A loop phenylalanine of the flagellar assembly factor FliW, flanked by leucine and methionine side chains from a 76-residue minibinder, marks the site examined here. All structures and effects on binding are predicted by computation, and none is an experimental finding.

Target sequence: MKLQTKNFGTIEFDSNKAIIFEEGIPGFNELKKYIIIEDEEEDSPFAYLQSIEDGGVSFIIISPFVLKQDYTIEIKDQYVAALGGGSSQDFSVFVIVTMIDKFEVATVNLVAPLIIQSETRKGMQVILENTNYTTRHNIVELLGQGGC

Starting binder sequence: QAERNERADALLVDAANGETARRFRKFREYSAEELLALLFRMMDRARRRYGPTPGEFVRQIQESAERAARRQRGGQ

In silico complex, binder last:
Amino acid sequence: MKLQTKNFGTIEFDSNKAIIFEEGIPGFNELKKYIIIEDEEEDSPFAYLQSIEDGGVSFIIISPFVLKQDYTIEIKDQYVAALGGGSSQDFSVFVIVTMIDKFEVATVNLVAPLIIQSETRKGMQVILENTNYTTRHNIVELLGQGGC
Amino acid sequence: QAERNERADALLVDAANGETARRFRKFREYSAEELLALLFRMMDRARRRYGPTPGEFVRQIQESAERAARRQRGGQ
Repeated sequence: MKLQTKNFGTIEFDSNKAIIFEEGIPGFNELKKYIIIEDEEEDSPFAYLQSIEDGGVSFIIISPFVLKQDYTIEIKDQYVAALGGGSSQDFSVFVIVTMIDKFEVATVNLVAPLIIQSETRKGMQVILENTNYTTRHNIVELLGQGGC
Repeated sequence: QAERNERADALLVDAANGETARRFRKFREYSAEELLALLFRMMDRARRRYGPTPGEFVRQIQESAERAARRQRGGQ
């Protein structure tokens, strides 16, 4: 189980851990298969969501609960069905991290979490409705306000 | 933000729900300084291994995904 990446060399992965985004991720809709690669640093909460179909495509992800403990999402039944069913215990939630080249600014996309069903290994990016979340929540501000 | 439950046709996920809590190693509390340092070293390692282009490429992809998400919400 090997993946050639154009930017990170050859990596090994367990194909049984591949995650299928049947509709892809917006902007990358043709890329459907991903793996999660944990950060090299011990105790880091960051990971990569790495395409196994295009080794040059990777997203930095983090659990939003690290940044905002009271973060909560409602997954509509239609999306639960598309992900293969299950209970809340079967879902993982991640958010995409964006670095702006000013090294003081890093943001997370709270309005559009990535939702992964662990048993079916299906994933989806869902845009939340009826929230004040945006695509660019500053990490420093989230931690400074205790989940505001 | 307070949760709204207008119908019984949605599944709630929060920090106490199982797989989120189990799959991402035991999280501790992190300061903003710690998280930024981890993130900057993560990006710096990628830049050193592959030059400045990989960092710019990743940023451009993420910015494109943000623009697409914004258009879905209200790009009319």

That phenylalanine, target F46, forms a nonpolar surface with target Y48, I60 and M99 beneath the binder's second helix. Elsewhere, a short binder strand pairs with the backbone of target I73 and I75. Each variant is ranked against the working design, the best sequence up to that point.

## Variant 1: L12M

Binder L12, in the strand, rests against target T72. Introduced into the binder, L12M leaves predicted affinity about the same and is not kept. Methionine lies against target E74 instead, apparently trading one surface contact for a comparable one.

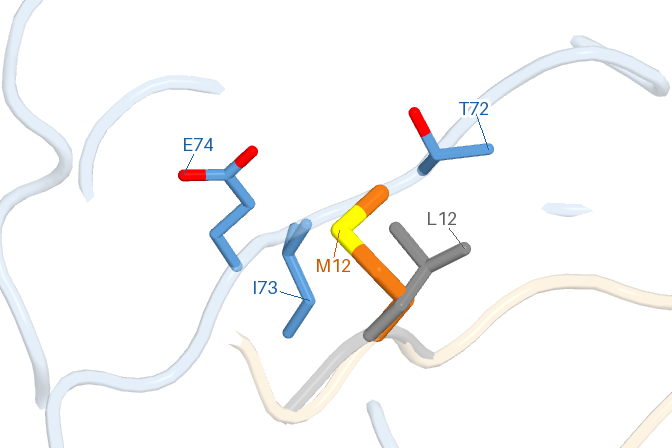
L12M is shown with target T72, I73 and E74, with the old side chain gray, the new one orange and target residues blue. In every panel, a dashed line is a polar contact in that particular model; a bond that most other predictions lack is treated as absent in the text.

## Variant 2: R25E and F27K

In the binder's first helix, R25 has no stable partner, while F27 covers target P45 and V66. When R25E and F27K are made together, predicted binding holds, and the working design is unchanged. The glutamate only grazes target V66, and the lysine target D43. New backbone hydrogen bonds from binder G18 and E19 may offset the lost packing.

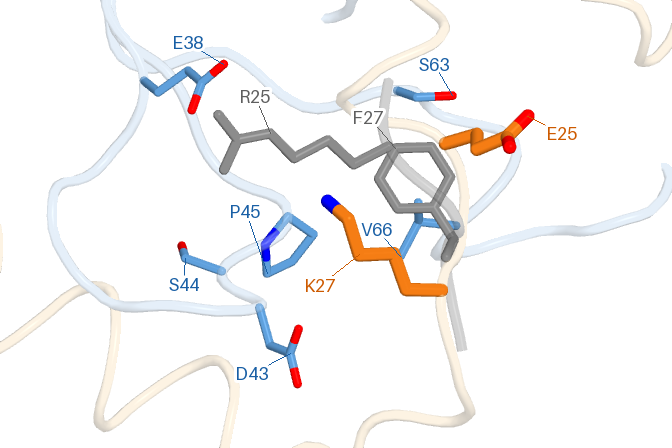
R25E and F27K are shown with target D43, P45 and V66.

## Variant 3: L11H and A68I

Binder L11 pairs with the backbone of target I75 and sets its side chain among target V80, S87 and F91. Binder A68, in the third helix, makes no lasting contact. Together, L11H and A68I weaken predicted binding and are dropped. No reliable pose emerges. Polar histidine may suit the largely nonpolar pocket poorly, but its effect cannot be separated from that of A68I.

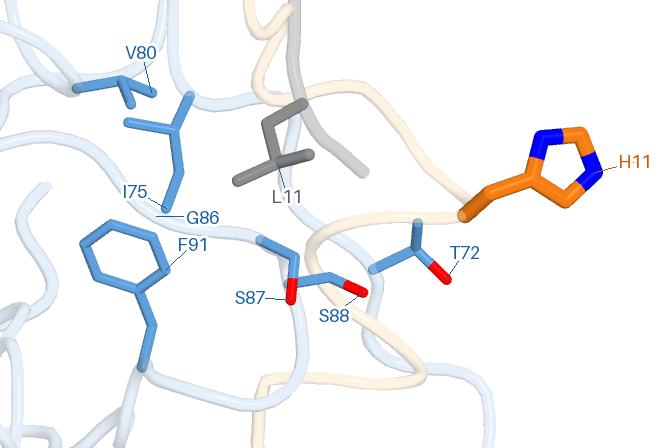
L11H is laid onto the earlier design's pose beside target I75, V80, S87 and F91.

## Variant 4: A69R

Binder A69, in the third helix, just reaches target I127. Engineered into the working design, A69R tightens predicted binding and is carried forward. Arginine lies against target V111 and I127, which suggests that its long hydrocarbon stem covers nonpolar surface beyond the reach of alanine.

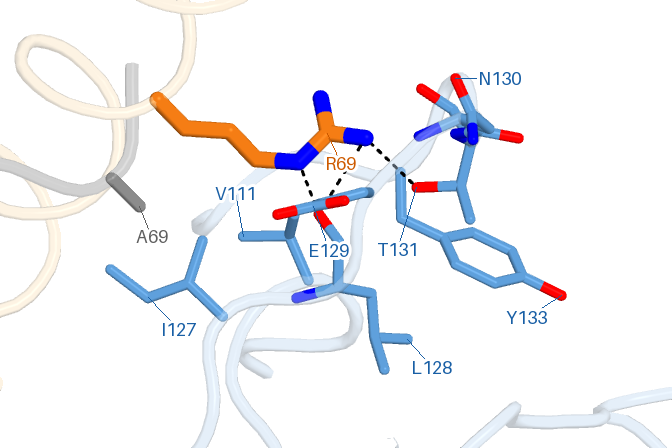
A69R is shown near target V111 and I127, with the old binder laid onto the new pose.

## Variant 5: A32V

Binder A32, early in the second helix, sits against V140 in a target helix. The predicted change in binding for A32V is a decrease, so alanine stays. The complex cannot be placed with confidence, but a plausible reason is that branched valine needs more room than the two helices leave.

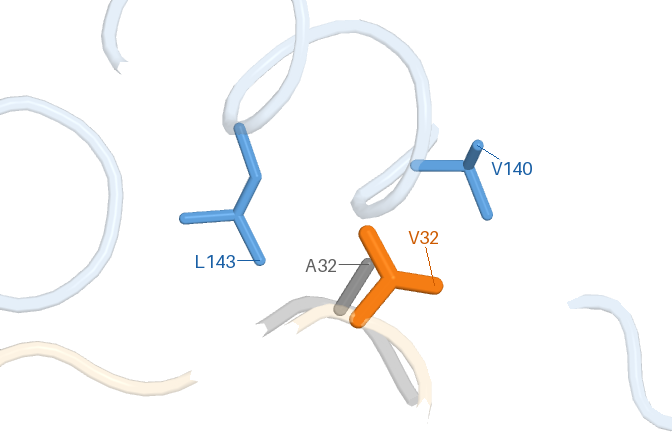
A32V is shown with target V140 and L143.

## Variant 6: Y30M

Binder Y30, in a loop, hydrogen-bonds to the backbone of target D43 and contacts target P45 and V66. The Y30M variant's predicted affinity decreases, and it is set aside. Methionine only brushes target D43, P45 and L143. Loss of the tyrosine's hydroxyl and flat ring may account for the cost in this pose.

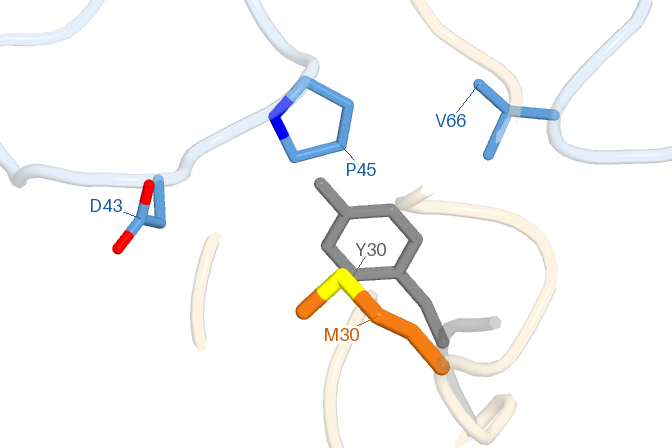
Y30M is shown with target D43, P45 and V66.

## Variant 7: A21H and A32I

Binder A21, in the first helix, has no consistent contact, while A32 meets target V140. Introduced together, A21H and A32I severely compromise predicted affinity, and neither is kept. The pose is uncertain. Crowding at binder position 32 would agree with the valine result, although the histidine may also contribute.

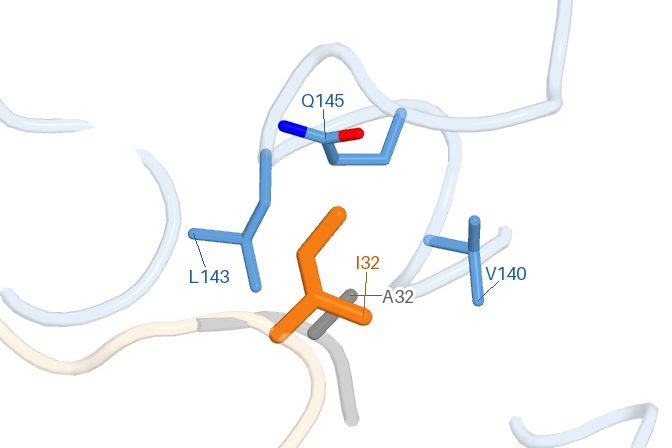
A32I is shown with target V140, L143 and Q145.

## Variant 8: M42L and Y50A

In the binder's second helix, M42 nestles among target D39, F46, A47, Y48 and I60, and Y50 touches target G9. When M42L and Y50A are combined, predicted binding worsens, and the pair is rejected. Leucine keeps most of methionine's partners but loses target A47, alanine only skims target K6, and the pose shifts. Either a poorer fit of branched leucine or removal of the tyrosine ring could be responsible.

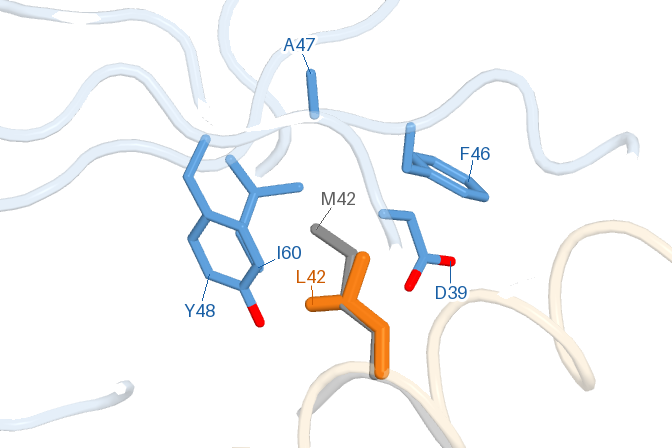
M42L is shown with target D39, F46, A47, Y48 and I60.

## Variant 9: G18S, Q62N and A65S

Binder G18, in a loop, has no regular partner. In the third helix, binder Q62 and A65 lightly touch target T135, and A65 also grazes target I127. Together, G18S, Q62N and A65S improve predicted binding and join the working design.

Binder S18 now rests on target F65, N62 just reaches target M99, and S65 has no steady contact. Binder T20 gains packing against target F94, and F24 against target P45 and S63, while binder Y30 loses its contacts. The benefit may come from a reseated first helix, though no single replacement can be credited.

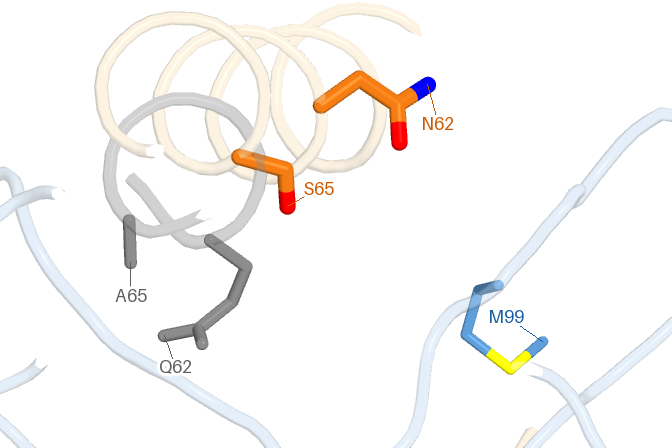
Q62N and A65S are shown near target M99, with the old binder laid onto the new pose.

## Variant 10: L11Y

Binder L11 occupies the pocket lined by target V80, S87, S88 and F91. Engineered into the working design, L11Y loosens predicted binding and is discarded. Tyrosine makes only glancing contacts, and the backbone hydrogen bonds to target I75 and D77 disappear. As may be true of histidine, a rigid ring with a polar group seems to fit less well than leucine.

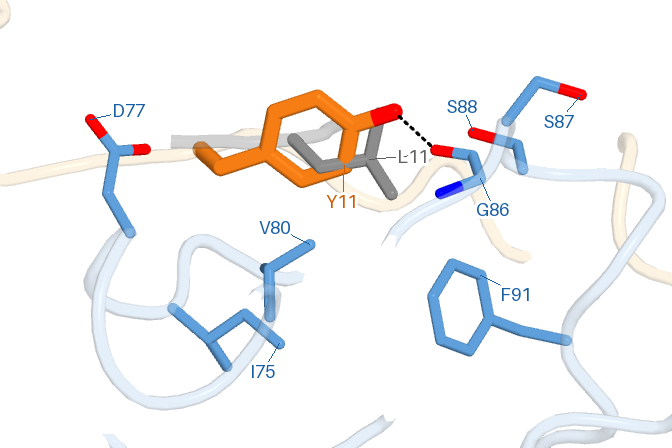
L11Y is shown with target I75, D77, V80 and F91.

## Variant 11: Y50A

Binder Y50 now lies along target N7, F8 and G9. The predicted change in binding for Y50A alone is negligible, and tyrosine stays. Alanine still contacts target N7 and F8, so the ring appears dispensable. This points toward M42L as the cause of the loss in variant 8, although the background has since changed.

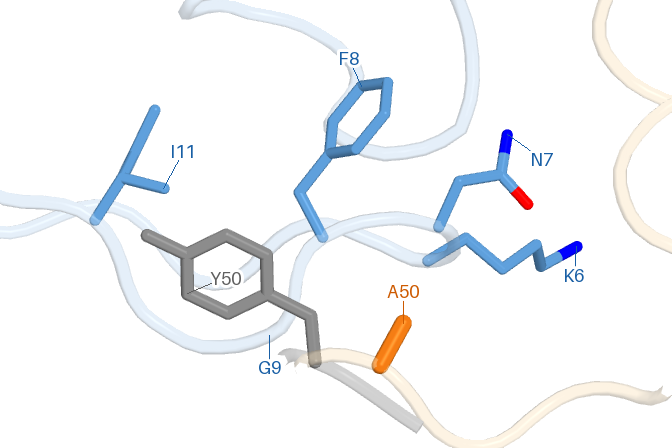
Y50A is shown with target N7, F8 and G9.

## Variant 12: A46R

Binder A46, in the second helix, contacts target F8 and Y48. The A46R variant's predicted affinity is maintained, and the replacement is not adopted. Arginine meets the same aromatic residues, perhaps through its stem while its charged tip adds little.

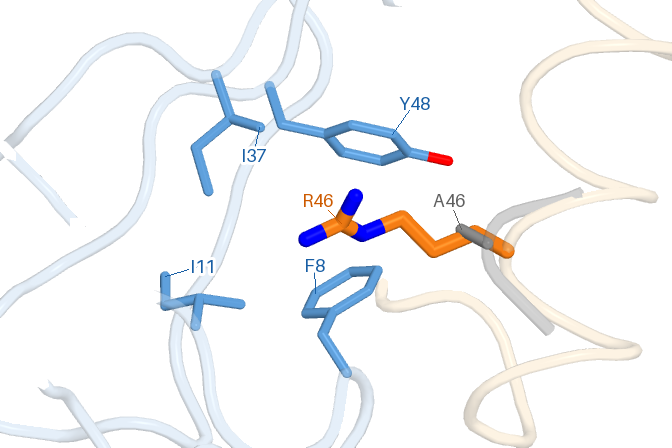
A46R is shown with target F8, I11, I37 and Y48.

## Variant 13: A32R

Binder A32 is tucked against target V140 and L143. Introduced into the binder, A32R greatly compromises predicted affinity and is rejected. Arginine hydrogen-bonds to the backbone of target L143 and reaches target G144, but it leaves V140 and the pose shifts. Together with the valine and isoleucine variants, this suggests that the position needs a small side chain.

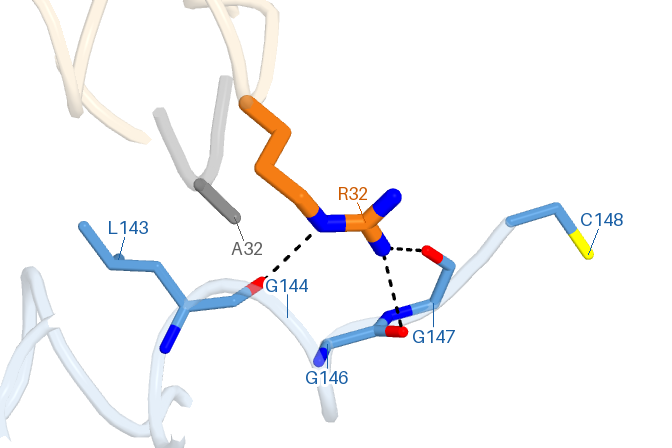
A32R is shown near target L143 and G144, with the old binder laid onto the new pose.

## Variant 14: D9H, N17Q and E19L

Binder D9 pairs backbones with target D77 despite their like charges. Binder N17 hydrogen-bonds to target S88, and E19 grazes target Q89. When D9H, N17Q and E19L are combined, predicted binding worsens sharply, and none is kept. No dependable pose is available to explain the loss, though disturbed hydrogen bonds on either side of the strand are a possibility.

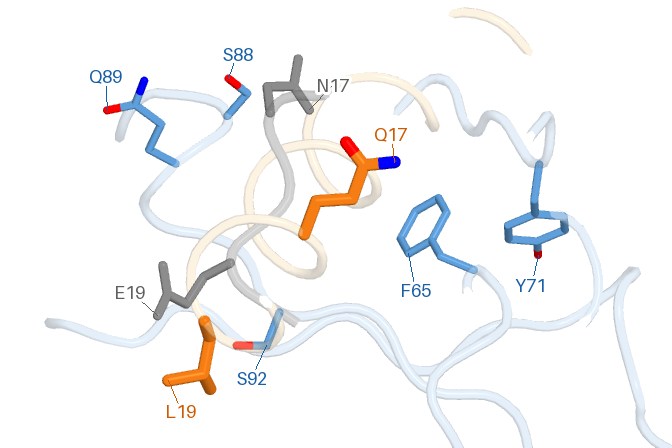
N17Q and E19L are laid onto the earlier design's pose beside target F65, S88 and Q89.

## Variant 15: A8G

Binder A8, in the loop before the strand, has only marginal contact with target D77. A8G improves predicted binding and is retained. Glycine's own contact is just as faint, but binder E3 now meets target S88, and binder N5 hydrogen-bonds to target E74. A more flexible backbone may let the amino-terminal segment settle onto the target.

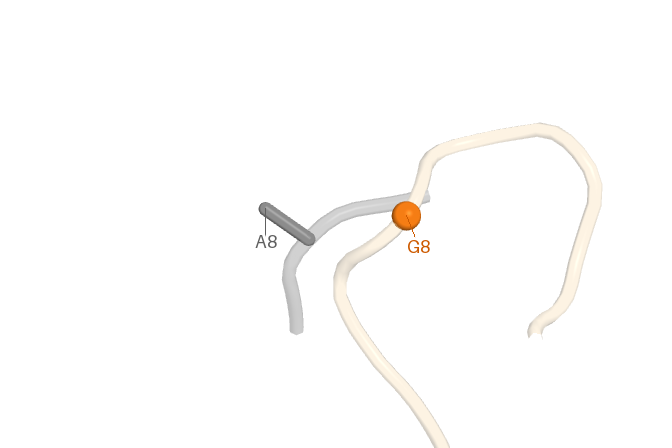
A8G is shown with no target residue close enough to be drawn.

## Variant 16: L12R and P52L

Binder L12 now lies against target E74, with a backbone hydrogen bond to target S88, while binder P52, in a loop, brushes target N7. Engineered into the working design, L12R and P52L tighten predicted binding and are carried forward.

Arginine rests on target T72, and leucine remains at the fringe of target N7. Further away, binder F40, V58 and I61 gain contacts with target E104, F103 and S58, respectively. The local contacts do not explain the gain, which may reflect better seating of the helices and cannot be assigned to either replacement.

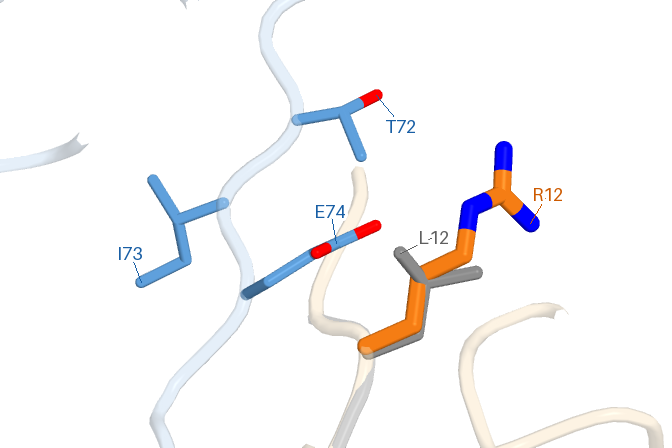
L12R is shown with target T72, I73 and E74.

## The resulting design and what the predictions favor

Variant 16 is the best overall and is predicted to bind far better than the start. It carries A8G, L12R, G18S, P52L, Q62N, A65S and A69R.

Final binder sequence: QAERNERGDALRVDAANSETARRFRKFREYSAEELLALLFRMMDRARRRYGLTPGEFVRQINESSERARRRQRGGQ

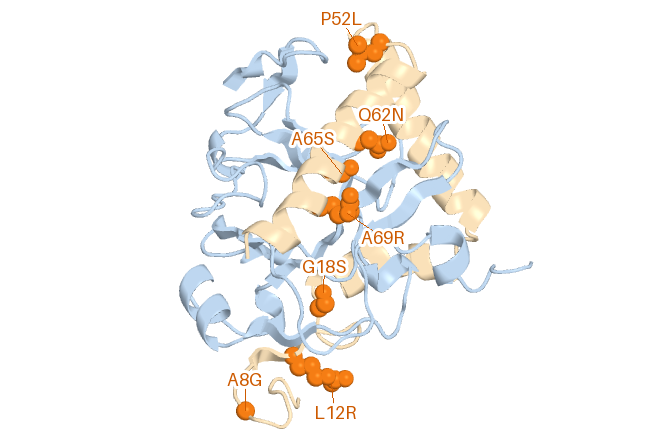
The final complex is shown with the target pale blue, the binder pale orange and side chains that differ from the start as orange spheres.

The predictions favor a binder that pairs its backbone with target I73, I75 and D77 through positions 13, 11 and 9. Leucine suits binder position 11, facing target V80 and F91, and glycine is preferred to alanine at position 8.

They also favor nonpolar side chains over target F46, Y48, I60, M99 and F103, supplied by binder L39, F40, M42, M43, V58 and I61. Of these, only M42 is varied, and flexible methionine is probably preferable to leucine. Binder R41 and R45 complement the acidic target loop containing D39 and E42. Arginine is favored over alanine at binder position 69, although it ends up beside target T135 and the like-charged R136, so its role is uncertain.

The clearest things to avoid are a side chain larger than alanine at binder position 32, against target V140 and L143, and a polar ring at position 11. Y30M and the combination of D9H, N17Q and E19L are also disfavored in the backgrounds tested. Binder positions 25, 27, 46 and 50 appear more tolerant and leave room for variation.